User: I have a 72-residue minibinder designed against a bacterial lipid A biosynthesis acyltransferase.

The target is: MPDSTARITGPRHWPAWIGLGLLRAVGALPLPVIAWLGHRLGDLFYYLLRSRRRVAETNIARCFPELDRRAQALLVRAHFRGFGQALLDLGLAWWSSPARLRRLVRLTGREHVDRALAEGRNLILLAPHFLALEVAGTRISLDWPLVAVFRDPDNAVFRQSVSRARRRFGAKLVERNQNLTAMVRQLRKGVPLYYLPDQSTGRKRSVFVPFFGVQAATFSALGRLAALGEAVVVPCYSRQLARGAGYEIVFAPPLADFPTGDPVEDTRRMNVAIEEAVRAAPEQYFWIHKRFKTRPRGEPKFYSD

The starting binder is: MTDEELLSNPFLLFLAGRFIYYMLATGQLETEESDRDHEAYLERMDDHINFPMEVLRTAKSPGDVEDRVFNQ

A model of the two together, with the target as the first chain:
Amino acid sequence: MPDSTARITGPRHWPAWIGLGLLRAVGALPLPVIAWLGHRLGDLFYYLLRSRRRVAETNIARCFPELDRRAQALLVRAHFRGFGQALLDLGLAWWSSPARLRRLVRLTGREHVDRALAEGRNLILLAPHFLALEVAGTRISLDWPLVAVFRDPDNAVFRQSVSRARRRFGAKLVERNQNLTAMVRQLRKGVPLYYLPDQSTGRKRSVFVPFFGVQAATFSALGRLAALGEAVVVPCYSRQLARGAGYEIVFAPPLADFPTGDPVEDTRRMNVAIEEAVRAAPEQYFWIHKRFKTRPRGEPKFYSD
Amino acid sequence: MTDEELLSNPFLLFLAGRFIYYMLATGQLETEESDRDHEAYLERMDDHINFPMEVLRTAKSPGDVEDRVFNQ
Repeated sequence: MPDSTARITGPRHWPAWIGLGLLRAVGALPLPVIAWLGHRLGDLFYYLLRSRRRVAETNIARCFPELDRRAQALLVRAHFRGFGQALLDLGLAWWSSPARLRRLVRLTGREHVDRALAEGRNLILLAPHFLALEVAGTRISLDWPLVAVFRDPDNAVFRQSVSRARRRFGAKLVERNQNLTAMVRQLRKGVPLYYLPDQSTGRKRSVFVPFFGVQAATFSALGRLAALGEAVVVPCYSRQLARGAGYEIVFAPPLADFPTGDPVEDTRRMNVAIEEAVRAAPEQYFWIHKRFKTRPRGEPKFYSD
Repeated sequence: MTDEELLSNPFLLFLAGRFIYYMLATGQLETEESDRDHEAYLERMDDHINFPMEVLRTAKSPGDVEDRVFNQ
């Protein structure tokens, strides 16, 4: 249980409040300015965050072996610039008006969502961790009800702010320490599930399936969630458009004949769909994550440090 | 910008610290503690999905699933 009540107003919390205030002020700027500032921040982090840079370099080299060394390096640089923007985009996602979000965020392929709902199907939005996911989730919640599982931040100031921001357009958040069948209940009632499957897992609850040809320990819940929810799975991803021109959310066609009844095959197909999204906007994927940390038995460590 | 200019700018140092703090606060930083928390979450999700899946697999009718799992 967090020991939090008196702590959010004490002097040690003032840096967090000041940081949130600055984030909100930056988020109010024109998006091209946010993007420029974010790219400068990303350039700084490229040099400052050497451990995360090495993770991204390793991931990109292993996932895109067909790119030469220079092309891989340029992709890493572009990724860090987008990451810097993503940190500032939180201000836009958390505090911008509905009108501004609708103007800045283009939806492509929404017919895949609309058709499934019109046919009376429940919906899982398969949303890999792309840099703009917070803007995307907020924008989606303007047009559709939405349920997601989330982790409360440990910091009480951020916990209050993040929780309020993500719920401001009616999204339902199931805290990961609660009974998670509530998520399935919402899905079965027709509330789309925003499902982000692609973080590192241990061996106990995962299967190994390829991700860009690299065996990845992957949580195998998507097929079960689709079966329980009687849902179609629509892959979606988001991207920042160049020079602060806006954002795009792309919805892909639903996964055909899914789930298959085989959790390993369902998970393999999930990763194929995620790969397709990543190839469409490779610098926008969350490459600073140690996706390949858990190795099949007998393989050497994937990441240094 | 030179290293001295960066180190002398409290706003840039403050914003860099906010990155680390944000990553910790949103659970995106990969530490041993964060990894343990993530694994515990996945175990709980797996357990909380498996009961409804067992009900679904053994259900005699669609209403059986709703009654035993979802209508509460």

How does it sit on the target?

Model: The prediction cannot place it with any certainty. All structures and outcomes here are computed rather than measured, so real binding may differ. Each round is compared with the reference, the best design so far, which is initially this one.

User: What does D37M do?

Model: It ranks lower and is set aside. The substitution replaces a short acidic side chain in the binder's third helix with a flexible, nonpolar one. Neither version is reliably placed, so no contacts explain the drop.

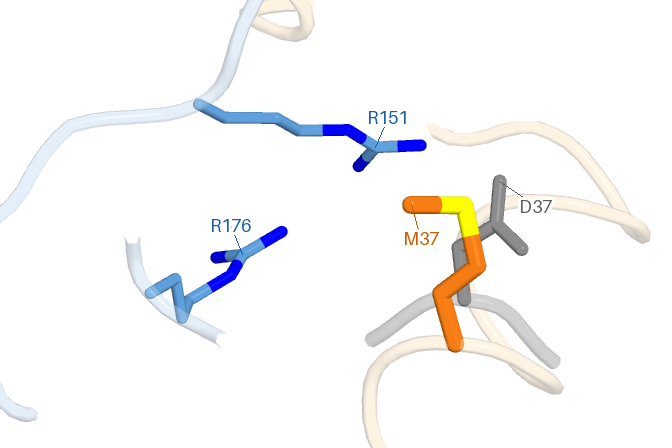
D37M is shown with target Arg151 and Arg176, with the old side chain gray, the new one orange and target residues blue. Only one of the repeated predictions is pictured each time, with dashes for its possible hydrogen bonds; some don't hold up in repeat predictions, and the text doesn't count them.

User: And R44L, in the same helix?

Model: It is computed to be unfavorable, so the binder keeps Arg44. Leucine gives up arginine's charge and side-chain hydrogen bonding, but with the binding mode still unsettled, the cause is unclear.

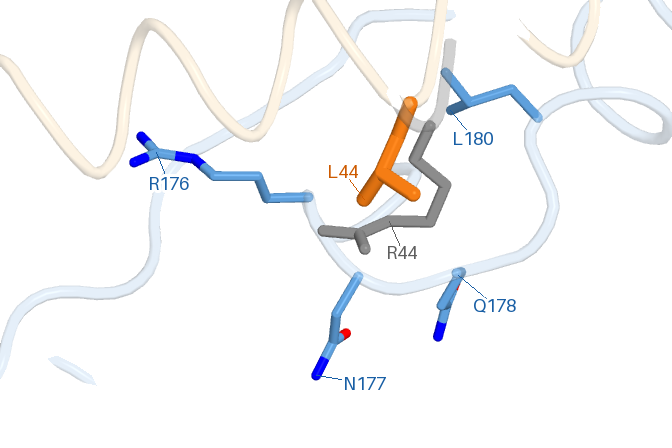
R44L is shown with target Arg176, Asn177, Gln178 and Leu180.

User: How about H48R?

Model: It is predicted to be tolerated, with no real change in rank. A longer, positively charged side chain on the third helix leaves the binder's placement uncertain, and the reference stands.

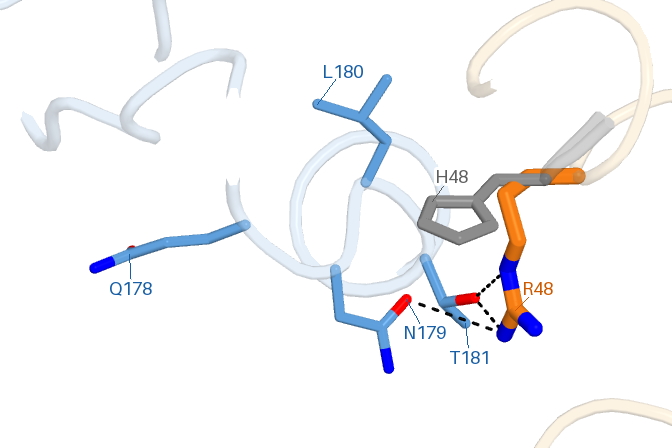
H48R appears beside target Gln178, Asn179, Leu180 and Thr181.

User: What happens with F14M, in the second helix?

Model: It ranks about the same and is not carried forward. The flexible methionine rests against target Pro15, whereas the original phenylalanine has no dependable placement. Gaining an identifiable contact does not by itself improve a design.

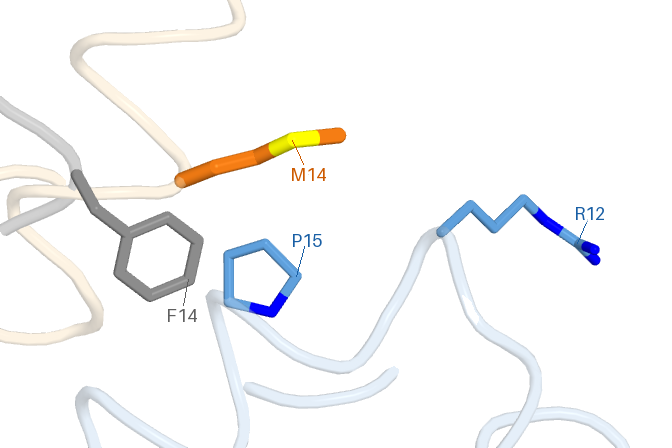
F14M is shown near target Arg12 and Pro15, with the old binder overlaid on the new pose.

User: And A25D?

Model: It is predicted to be strongly advantageous and becomes the reference. Unlike the alanine version, this binder has a well-defined position. Its Asp25, in the second helix, lies against target Pro153, Asp154, Asn155 and Phe158. It hydrogen bonds to the backbone of target Asp154 and Asn155, while its own backbone bonds to target Arg151.

A carboxylate can accept hydrogen bonds from a loop's exposed backbone amides, which alanine's methyl group cannot. That plausibly anchors the binder and outweighs repulsion from nearby target Asp154.

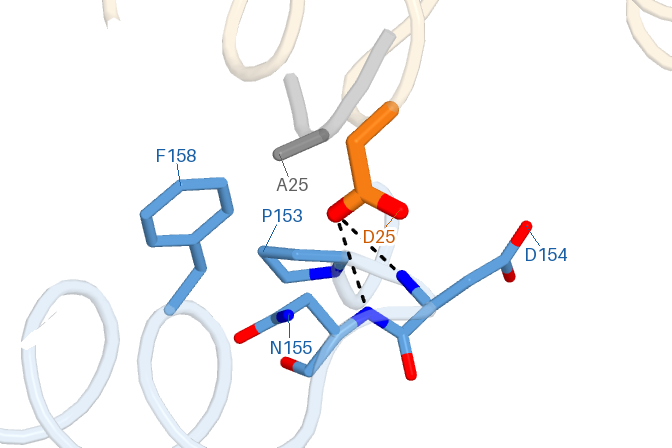
A25D is shown with target Pro153, Asp154, Asn155 and Phe158.

User: What does M53I do on that background?

Model: It ranks lower, so Met53 stays in the binder's third helix. Methionine touches target Arg224, Ala227 and Leu228, while isoleucine loses Ala227. The shorter, branched side chain may fit this target helix less well. Gains elsewhere, including a salt bridge from binder Glu43 to target Arg205, do not make up the difference.

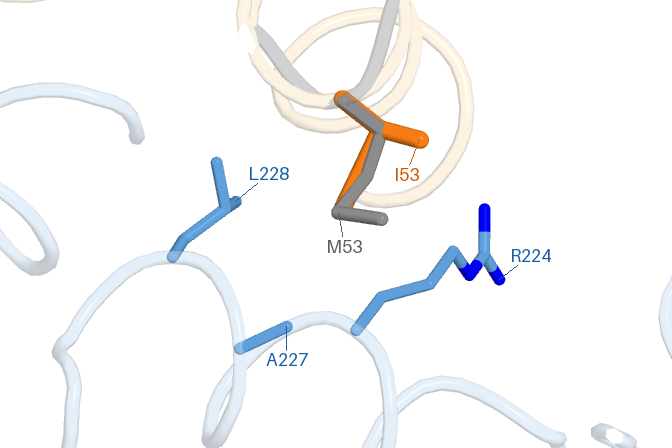
M53I is shown beside target Arg224, Ala227 and Leu228.

User: What about I20M together with M53R?

Model: The pair is predicted to be severely damaging and is dropped. In the reference, binder Ile20 meets target Phe45 and Leu49 from the second helix, and binder Met53 lies along target Arg224, Ala227 and Leu228. The variant can no longer be placed reliably. Arginine would bring positive charge to a largely nonpolar patch beside target Arg224, a possible cause, but neither substitution is tested alone.

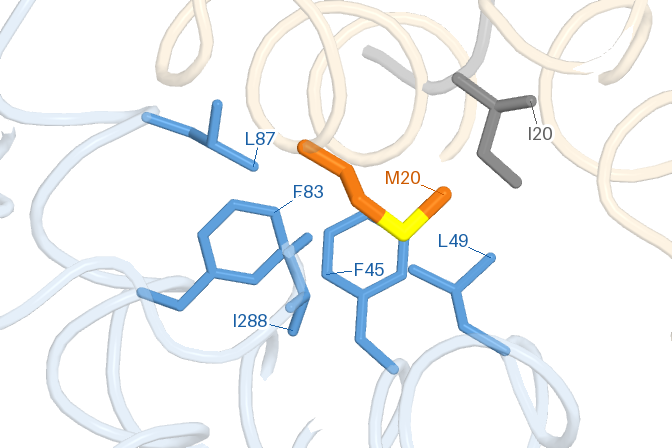
I20M is overlaid on the earlier design's pose, with target Phe45, Leu49, Phe83, Leu87 and Ile288.

User: How does M45W fare?

Model: It ranks far lower and is discarded. Met45, in the binder's third helix, nestles among target Leu180, Met183 and Phe219, and with tryptophan the binding mode becomes uncertain. Both side chains are hydrophobic, so the likely problem is fitting a bulky, rigid ring where a flexible chain sits.

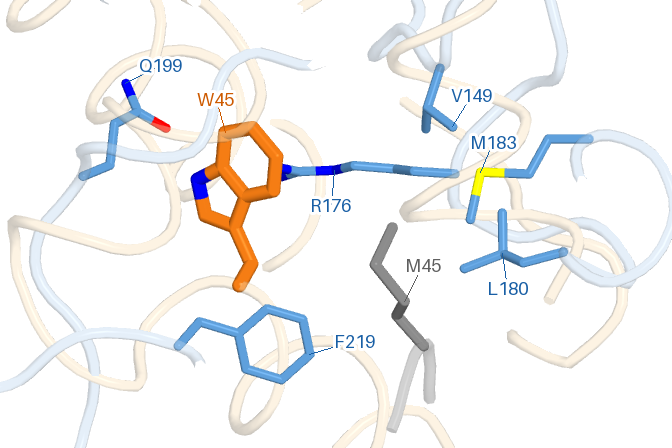
M45W is overlaid on the earlier design's pose, among target residues including Leu180, Met183 and Phe219.

User: And D3K with R18F?

Model: Together they are computed to be favorable, and both enter the reference. In the binder's first helix, Lys3 still touches target Tyr47 but lacks the aspartate's hydrogen bond to it. In the second helix, Phe18 exchanges arginine's contact with target Pro15 for target Gly19, Leu20 and Phe158. Binder Leu7 also reaches target Leu48, and binder Thr26 gains a backbone hydrogen bond to target Arg151.

An aromatic ring seems well suited to the nonpolar surface around target Leu20, though this round cannot divide the credit between the substitutions.

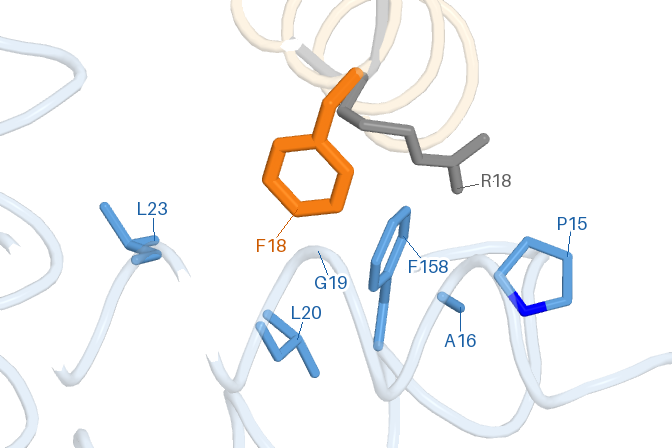
R18F is shown with target Pro15, Ala16, Gly19, Leu20, Leu23 and Phe158.

User: What is the effect of D37P?

Model: It is predicted to be harmful and is not kept. Binder Asp37 only grazes target Arg151 and Arg176, and proline just brushes the latter. Binder Arg44 also stops resting against target Asn177. Proline may disturb the third helix, but methionine also ranks lower here, so losing a negative charge near those target arginines could contribute to both results.

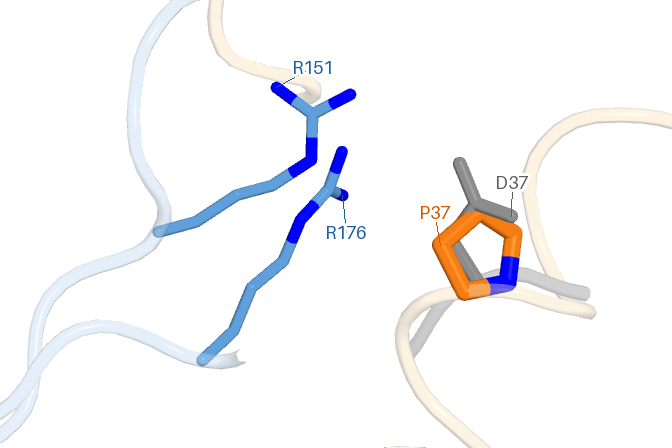
D37P appears with target Arg151 and Arg176.

User: What about L13I plus H48Q?

Model: The pair is predicted to be harmless but brings no gain, so the reference is unchanged. In the binder's second helix, Ile13 touches target Leu44 as leucine does. Binder Gln48 keeps histidine's contact with target Leu180 and the hydrogen bond to its backbone, while losing target Asn179. Such similar contacts fit the similar rank.

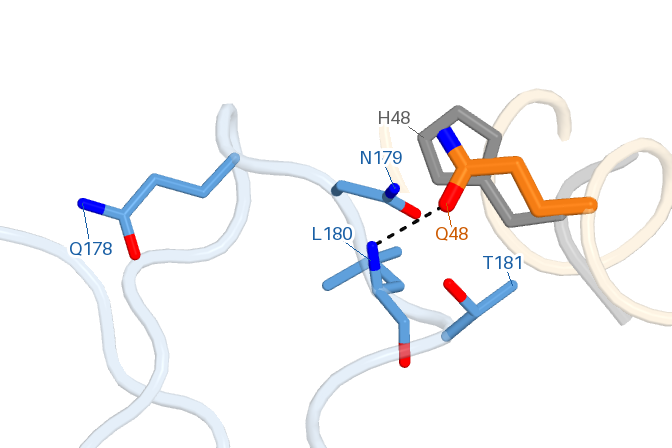
H48Q is shown with target Gln178, Asn179, Leu180 and Thr181.

User: And L12I with D25H?

Model: This variant ranks lower, and neither substitution is retained. Binder position 12, in the second helix, shifts from target Arg40 to Leu44. Binder His25 still touches target Asn155 and Phe158, but a backbone-to-backbone bond with target Asp154 replaces the aspartate's hydrogen-bond network. Salt bridges elsewhere rearrange too. A poorer hold on the target loop is a reasonable inference, although L12I may share the blame.

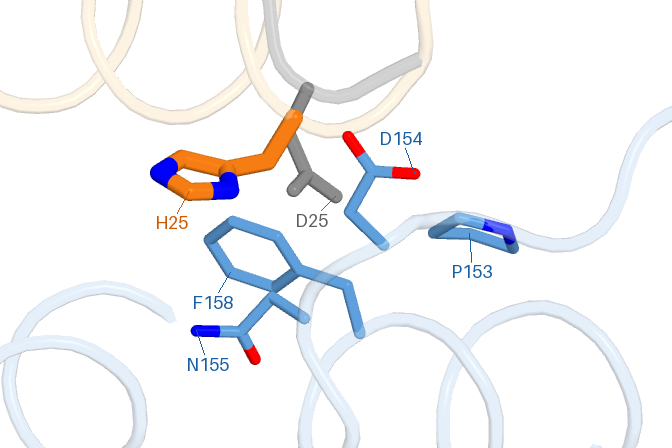
D25H is shown beside target Pro153, Asp154, Asn155 and Phe158.

User: How does H48S compare?

Model: It is predicted to be tolerated, ranking about level, and the binder keeps His48. The small serine still touches target Leu180, but loses the hydrogen bond to its backbone and the contact with target Asn179. Since arginine and glutamine also change little, those interactions appear dispensable.

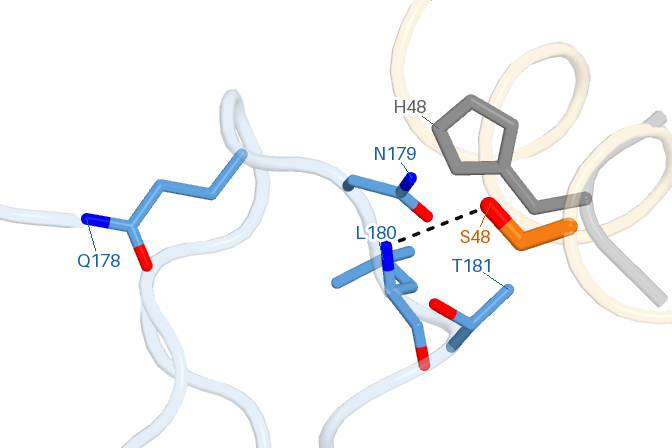
H48S appears with target Gln178, Asn179, Leu180 and Thr181.

User: What does V65F do?

Model: It is predicted to be helpful and joins the reference. In the binder's fourth helix, valine touches only target Arg188, while phenylalanine also reaches target Leu228. The larger ring probably fills space between these helical parts of the target. Meanwhile, binder Arg44 trades its hydrogen bond to target Asn177 for bonds to the backbone of that residue and target Gln178.

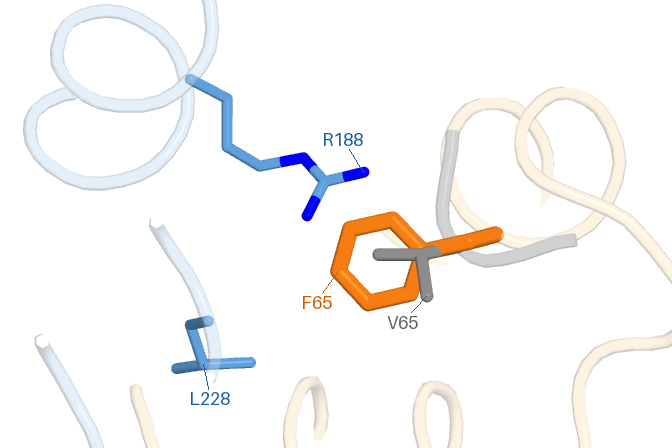
V65F is shown with target Arg188 and Leu228.

User: Which design comes out best overall?

Model: The one carrying D3K, R18F, A25D and V65F. It ranks far higher than the start, and its interface is predicted with confidence.

Its sequence is: MTKEELLSNPFLLFLAGFFIYYMLDTGQLETEESDRDHEAYLERMDDHINFPMEVLRTAKSPGDFEDRVFNQ

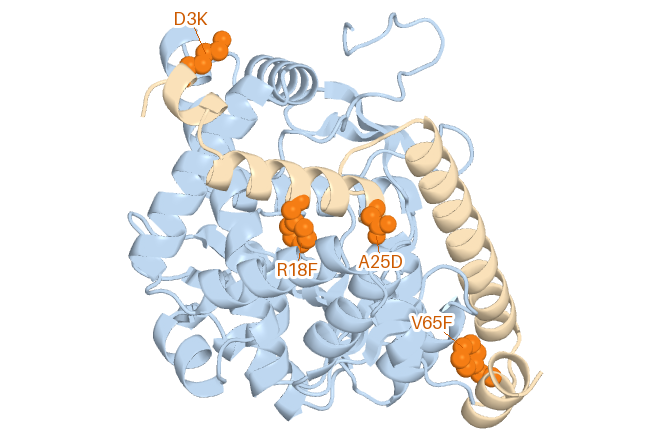
The whole final complex shows the target in pale blue and the binder in pale orange, with side chains that differ from the start as orange spheres.

User: So what does this target want from a binder?

Model: The predictions most clearly favor aspartate at binder position 25, hydrogen bonding to the target loop at Asp154 and Asn155. They also favor fitted hydrophobic side chains on the binder: flexible methionines at 45 and 53, and phenylalanine at 65. Binder Phe18 extends a nonpolar face that includes Phe19, Ile20 and Met23, though its benefit is seen only alongside Lys3.

On the polar side, the predictions favor keeping binder Asp37 and Arg44. Modelled salt bridges join binder Glu30, Asp46 and Glu66 to target arginines, but their value is untested. Binder position 48 is permissive, and 13 and 14 accept the nonpolar replacements tried.

The predictions disfavor tryptophan at binder position 45, isoleucine at 53, leucine at 44, and methionine or proline at 37, along with the pairs I20M with M53R and L12I with D25H. Extra hydrophobic bulk is expected to help only where the target has room for it.